# Fitting a minibinder to a CENP-V/GFA domain

How does a small helical protein hold on to a surface that is partly oily, partly polar and partly charged? That is the problem posed by our target, a CENP-V/GFA domain-containing protein from Bdelloidea. Its strands present leucine and isoleucine, while the surrounding loops mix proline and methionine with hydroxyl groups and lysines. A binder has to cover nonpolar surface without stripping water from polar groups that it cannot partner.

Here is the target: MNSITGECLCGQITVSLTKEAFEATDKTLVCRCKNCRQSSGSLGSINIIVPESAVKITGQPKLYRDSNTTSGAPLQRAFCGNCGSPIYSASPNMPGIQAVKLGLFDKIPKPSAEQFCKARPSWDKPIADAHQFDTVPPKQS

And here is our starting minibinder, 83 residues long: DRLEKLLDILLEALEKKYSDKTAQNLLKKNNGFSDKDAKDFWKDFLDNVLDDLKNGFDGKSHKEKRFIVRDAVLYMAIKELLQ

Predicted starting complex, target first:
Amino acid sequence: MNSITGECLCGQITVSLTKEAFEATDKTLVCRCKNCRQSSGSLGSINIIVPESAVKITGQPKLYRDSNTTSGAPLQRAFCGNCGSPIYSASPNMPGIQAVKLGLFDKIPKPSAEQFCKARPSWDKPIADAHQFDTVPPKQS
Amino acid sequence: DRLEKLLDILLEALEKKYSDKTAQNLLKKNNGFSDKDAKDFWKDFLDNVLDDLKNGFDGKSHKEKRFIVRDAVLYMAIKELLQ
Repeated sequence: MNSITGECLCGQITVSLTKEAFEATDKTLVCRCKNCRQSSGSLGSINIIVPESAVKITGQPKLYRDSNTTSGAPLQRAFCGNCGSPIYSASPNMPGIQAVKLGLFDKIPKPSAEQFCKARPSWDKPIADAHQFDTVPPKQS
Repeated sequence: DRLEKLLDILLEALEKKYSDKTAQNLLKKNNGFSDKDAKDFWKDFLDNVLDDLKNGFDGKSHKEKRFIVRDAVLYMAIKELLQ
């Protein structure tokens, strides 16, 4: 099985992605919104949007139901209850899809885009060659 | 696979030109949406495929149509999951 595995800081939770999913880099994005900064303890979150069928998780993440979202819809943020590492986000409004947190992995594909860029600190430079969106990417065919 | 099931329903609804109500009912029955969530999801989905529908969707192969549907859903997931 060709898969790439990441783990939380304490190692109790692992996340394996199929190599095909991991290499689909047009679904790798940075979000700069305050919620992502708070949940990651950093300047944003770095994510890959994947089908849940491409994800295998060991261990038992805790879930935080975040209703303080831009859309107002609840977002489920999974994290390690022992070490606090963020694992993924999911929503009942997007069945079968997860945003996996790429900080868990040794190698991180270059993001294709950044969103909520208006919340990026002025001293922090944009990711080279990534699309920059003030809030969310526009609808595009 | 819950995503593949969702994509099947959405593609069928576009190919057979189901009414909004019919598509929403299928989402509720097969994908677990509430009344409000099915309505909102269907509207957002249609908005995301509108240009494709106007630019030759009906003449495309099944594989091309499914890619269009999948791409629209994954784009919606970006908005929903990254906030």

All structures and binding outcomes here are computed, not measured. We compare each design with its parent, the best design up to that point, and mutations are always in the binder.

## Leu6→His + Leu81→Phe

Leu6→His + Leu81→Phe gives what is likely a far poorer binder than the parent. In the parent, Leu6 rests on target Pro95, and Leu81, in helix 4, nestles among target Ala90, Ser91, Ile97, Gln98 and Ala99. The variant cannot be placed reliably on the target. Phenylalanine may crowd that pocket, but we cannot separate the mutations.

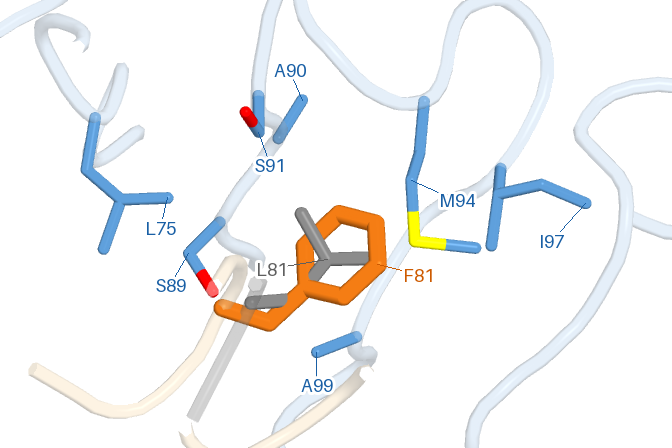
Leu81→Phe, with the old side chain gray, the new one orange, and target residues including Ala90, Ile97 and Ala99 blue. Dashes in these pictures mark polar contacts in a single prediction; the discussion ignores those that don't recur across predictions.

## Leu6→Gln + Ala77→Val

Given Leu6→Gln + Ala77→Val, the design is expected to fall far short of the parent in binding. Ala77, in helix 4, lies against target Met94 and Ile97, and after the mutations no dependable complex emerges. Valine may be too bulky there, or polar glutamine may cover target Pro95 poorly.

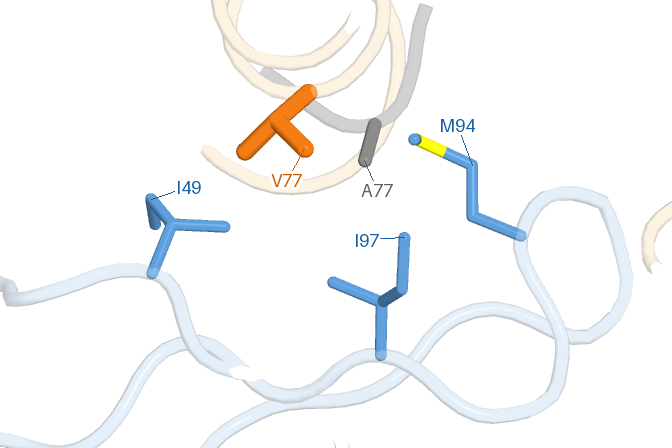
Ala77→Val beside target Ile49, Met94 and Ile97.

## Gln83→Leu

The Gln83→Leu design is one to drop, with far weaker predicted binding. Gln83, the binder's last residue, hydrogen-bonds to target Ser71 and to the backbone of target Thr70 and Ser71. Leucine's side chain cannot make those bonds, which may be why no convincing bound arrangement appears.

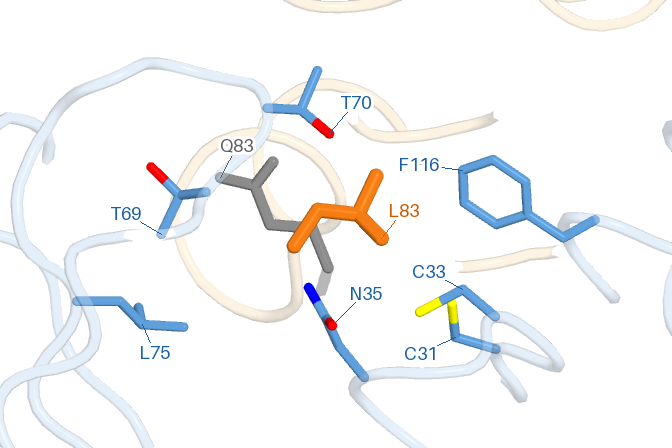
Gln83→Leu near target Cys33, Thr69 and Thr70.

## Tyr75→Ile + Gln83→Leu

As a result of Tyr75→Ile + Gln83→Leu, predicted affinity falls sharply. Besides the terminal amide, we remove a helix 4 tyrosine that hydrogen-bonds to the target backbone from Pro137 to Lys139. The binder's placement is again uncertain. Since Gln83→Leu is so costly alone, we learn little about isoleucine.

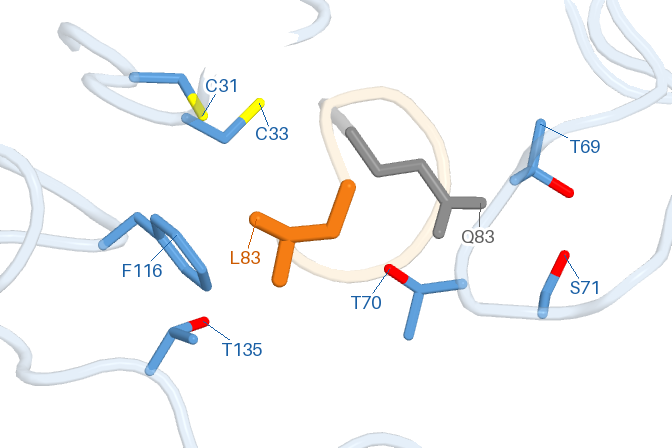
Gln83→Leu with target Thr69, Thr70 and Ser71.

## Leu82→Asn

Taken alone, Leu82→Asn is predicted to leave binding about as tight as the parent's. In the binder's tail, leucine contacts target Cys31, Asn47, Ile49 and Gln115. Asparagine keeps Gln115, touches target Leu29, and hydrogen-bonds to target Asn47 and the backbone of Val30. Polar bonds seem to offset lost packing, and we keep the parent.

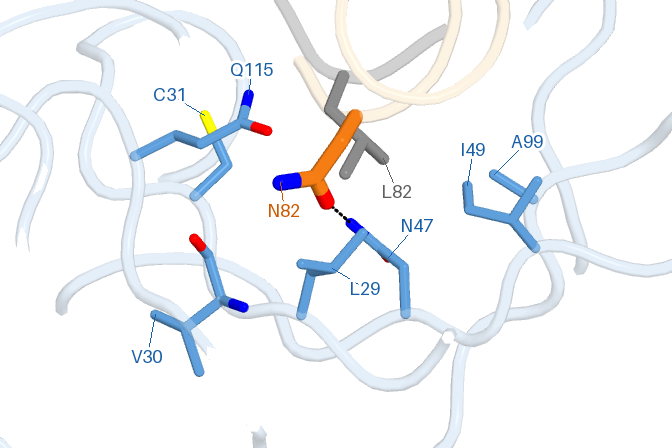
Leu82→Asn among target Leu29, Val30, Asn47 and Gln115.

## Leu50→Glu + Leu82→Ser

The Leu50→Glu + Leu82→Ser design is predicted to gain affinity. Leu50, in helix 3, has no stable partner on the target, whereas glutamate forms a salt bridge with target Lys139. Ser82 touches target Leu29 and bonds through its backbone to target Asn47. The charge pair is a plausible reason, though either mutation could contribute. Both go forward in our new parent.

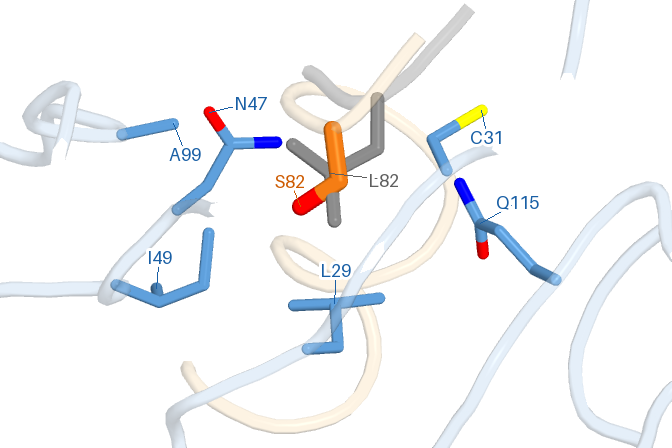
Leu82→Ser among target Leu29, Asn47 and Gln115.

## Glu50→His + Tyr75→Glu

With Glu50→His + Tyr75→Glu in the binder, computed binding is on par with the parent. His50 gives up the bridge to target Lys139 and only grazes target Ser141. Glu75 loses the tyrosine's contacts but pairs with target Lys27. One salt bridge may be compensating for another. The parent stays.

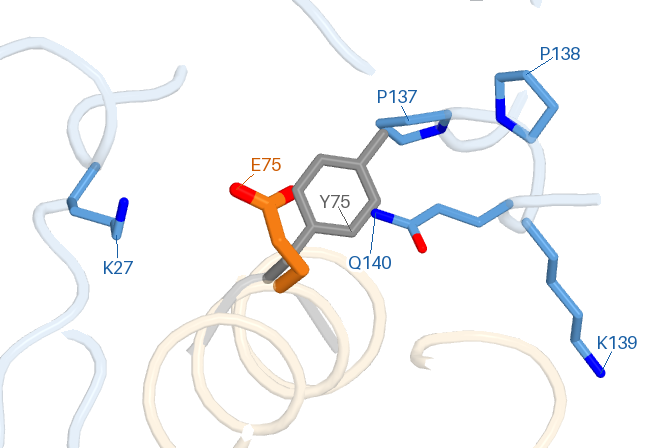
Tyr75→Glu with target Lys27 and Pro137 through Gln140.

## Tyr75→Ile + Met76→Pro

Given Tyr75→Ile + Met76→Pro, we expect binding far below the parent's. Ile75 loses the hydrogen bond to the backbone of target Pro138 and scarcely reaches Gln140, while Pro76 retains little of methionine's contact with target Met94. Proline also lacks the backbone hydrogen that a helix relies on, so it may distort helix 4.

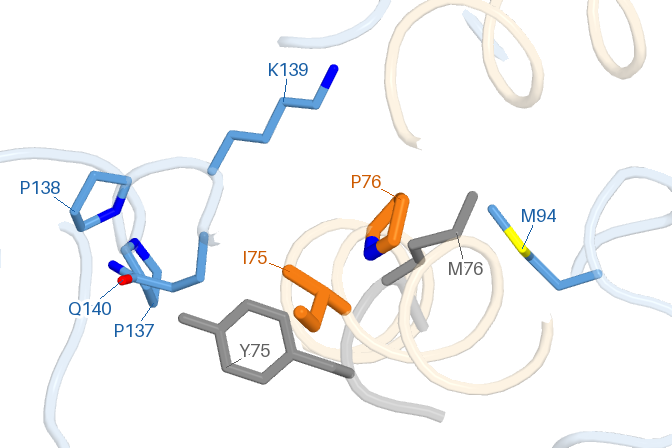
Tyr75→Ile + Met76→Pro with target Met94 and Pro137 through Gln140.

## Asp37→Val

The Asp37→Val design is a keeper, predicted to bind better. Old and new side chains alike sit against target Asn93 from helix 3. Elsewhere, binder Phe33 regains a contact with target Pro95, and Ser82 loses its bond to target Asn47. The contacts offer no clear explanation, though valine may be easier than a carboxylate to shield from water. This becomes the parent.

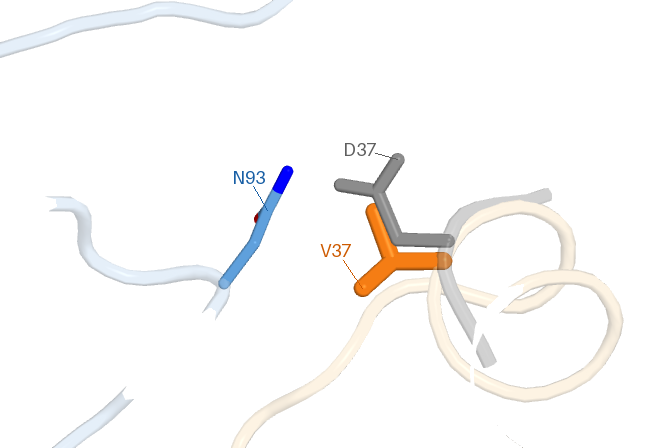
Asp37→Val beside target Asn93.

## Leu3→Tyr

As a result of Leu3→Tyr, modelled affinity decreases. In helix 1, both side chains meet target Pro51, Gly96 and Ile97, so the contacts do not explain the loss. Perhaps leucine's shape fits this patch better than a rigid ring.

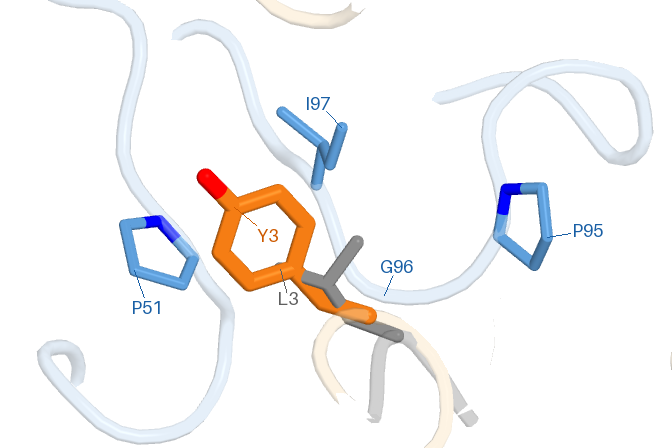
Leu3→Tyr with target Pro51, Gly96 and Ile97.

## Ala77→Leu + Lys79→Arg

Taken together, Ala77→Leu + Lys79→Arg are predicted to make binding far less tight. In the parent, Ala77 meets target Met94 and Ile97, and Lys79 lies on target Val136. The variant yields no trustworthy complex. Both designs that enlarge Ala77 fare badly, suggesting a tight space, although each carries a second mutation.

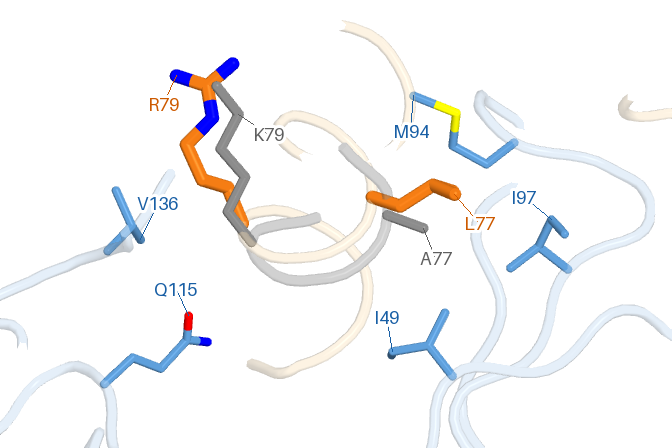
Ala77→Leu + Lys79→Arg with target Met94, Ile97 and Val136.

## Glu50→Gln + Lys79→Leu

The Glu50→Gln + Lys79→Leu design is expected to lose affinity. Leu79 still touches target Val136, but neutral Gln50 forfeits the salt bridge to target Lys139, which pairs with binder Asp44 instead. That replacement may be inadequate, or leucine may carry its own cost.

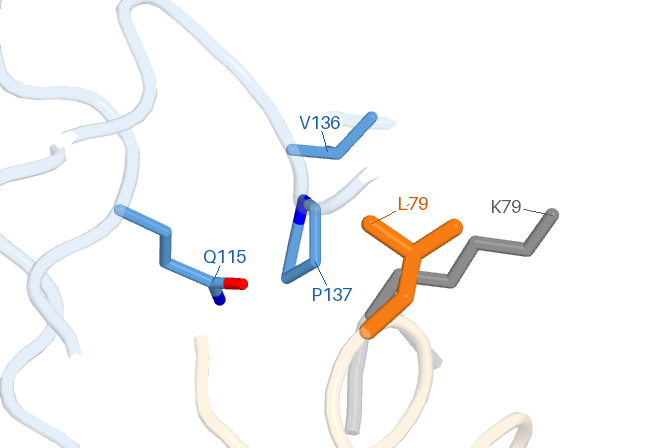
Lys79→Leu near target Gln115, Val136 and Pro137.

## Arg70→Pro

Arg70→Pro makes for a far poorer predicted binder than the parent. Arginine only brushes target Pro51, so little direct contact is at stake. But notice that its neighbour Asp71 loses a salt bridge to target Lys27. Proline probably disturbs helix 4, which holds much of the interface in position.

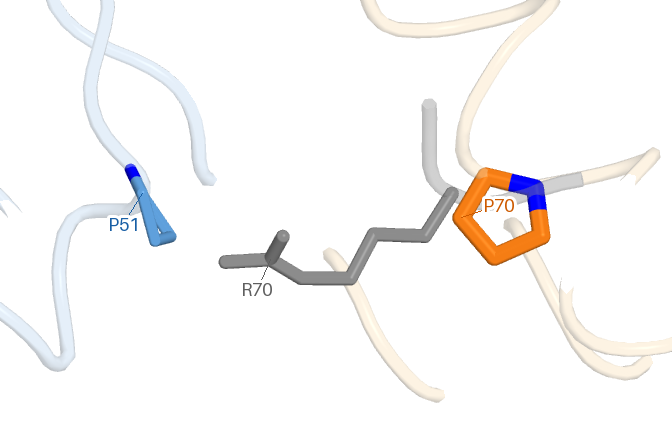
Arg70→Pro near target Pro51.

## Asp71→Tyr + Leu81→Thr

Given Asp71→Tyr + Leu81→Thr, the design is expected to trail the parent by a wide margin. Tyr71 escapes the like charge of target Asp26, but loses the bridge to Lys27 and a hydrogen bond to target Gln140. Thr81 keeps target Ser89 and Met94 while letting go of Ala90, Ser91, Ile97 and Gln98. Either the lost polar bonds or the underfilled pocket could be responsible.

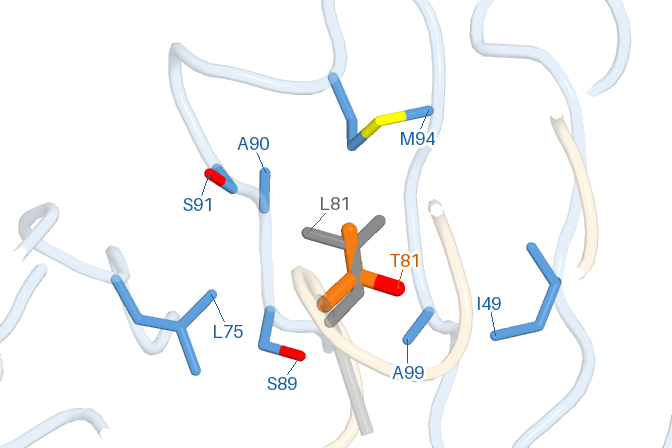
Leu81→Thr among target Ser89, Ala90, Ser91 and Met94.

## Leu81→Arg

The Leu81→Arg design is one to discard, with much weaker computed binding. Here position 81 changes alone. Arginine makes none of leucine's pocket contacts and ends up near target Arg77, positive beside positive. Lost packing and repulsion probably both count against it.

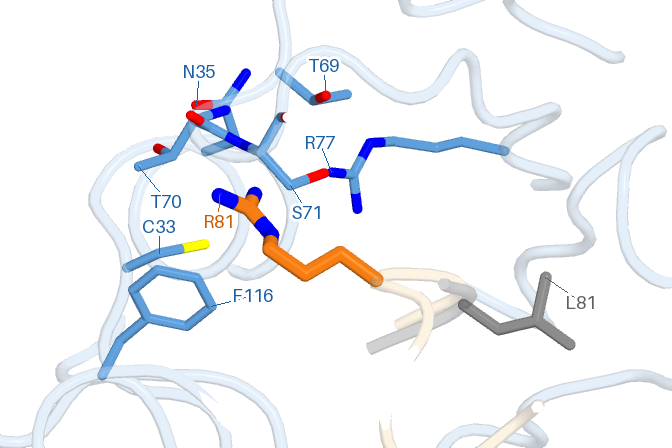
Leu81→Arg near target Thr69, Ser71 and Arg77.

## Glu50→Leu + Tyr75→Ala

With Glu50→Leu + Tyr75→Ala, predicted affinity goes down. Neither new side chain holds a lasting contact, so we lose glutamate's bridge to target Lys139 and tyrosine's hold on target Pro138 and Gln140. Binder Asn48 also releases this loop, and although Asp44 picks up the lysine, that is apparently too little.

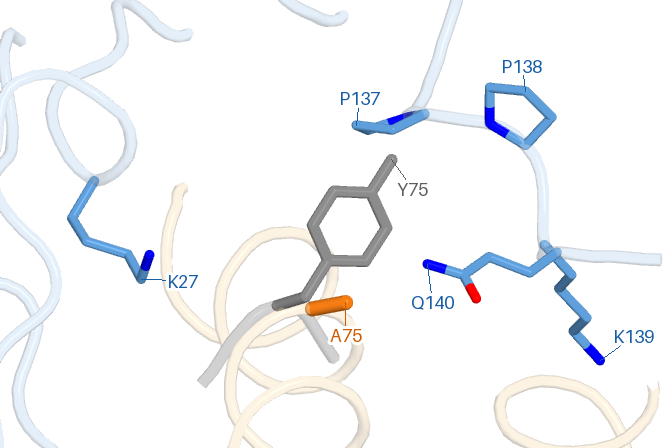
Tyr75→Ala with target Lys27 and Pro137 through Gln140.

## Asn31→Phe + Ile78→Met

Taken together, Asn31→Phe + Ile78→Met are predicted to tighten binding over the parent. Asn31, in helix 2, has no regular contact, whereas phenylalanine reaches target Pro95. In helix 4, Met78 keeps isoleucine's contact with target Leu29 and trades target Pro137 for Lys27 and Ile49. Aromatic rings sit well on proline, and flexible methionine adapts to uneven surfaces, so either may help. We keep both.

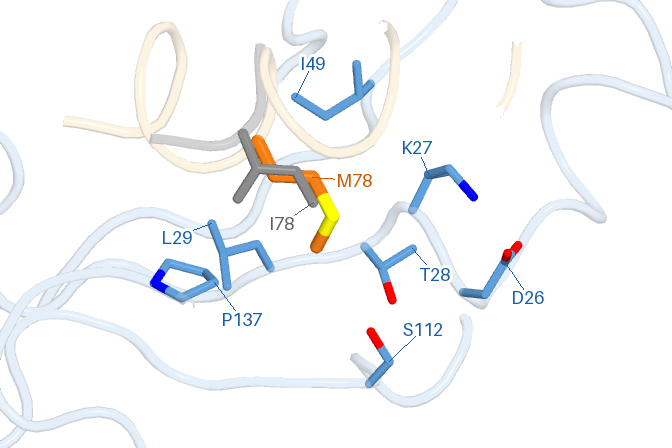
Ile78→Met among target Lys27, Leu29, Ile49 and Pro137.

## Asn31→Phe + Asp37→Val + Leu50→Glu + Ile78→Met + Leu82→Ser

These five mutations give the best design of the series, with a confidently modelled interface and far better predicted binding than the start.

Here is its sequence: DRLEKLLDILLEALEKKYSDKTAQNLLKKNFGFSDKVAKDFWKDFLDNVEDDLKNGFDGKSHKEKRFIVRDAVLYMAMKELSQ

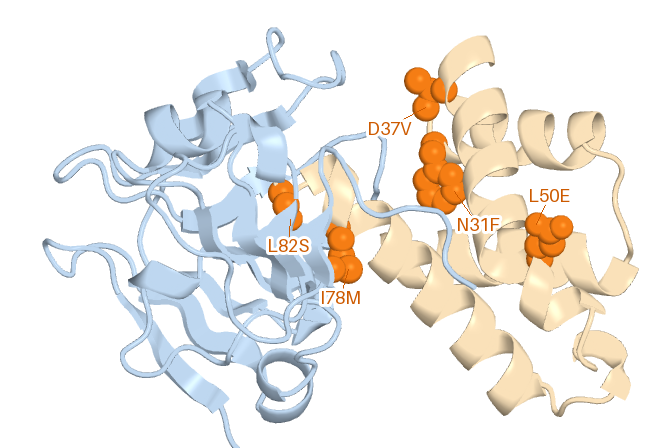
The whole final complex, with the target pale blue, the binder pale orange, and side chains that differ from the start as orange spheres.

So what does this target want? The predictions favor an intact helix 4 carrying a closely fitted nonpolar face: leucine at binder position 81 in the pocket around target Ala90 and Ile97, probably a small residue at 77, and methionine at 78 over target Leu29 and Ile49. Alongside, binder Leu3, Leu6, Phe31 and Val37 cover the target stretch from Asn93 to Ile97. Remember that the support for Phe31 and Met78 comes only as a pair.

Around that core, the predictions favor matched polar partners. Binder position 83 prefers glutamine, bonding to target Ser71, while 82 accepts a small polar side chain. Binder Glu50 and Asp71 meet target Lys139 and Lys27, and binder Tyr75 holds the loop around target Pro138, though none of these three is tested alone, and His50 with Glu75 does about as well.

Finally, the predictions argue against proline in helix 4, arginine at 81, leucine at 83 and tyrosine at 3. With less certainty, because those mutations come in pairs, they also warn against enlarging Ala77, making Leu6 polar, or changing the size of Leu81.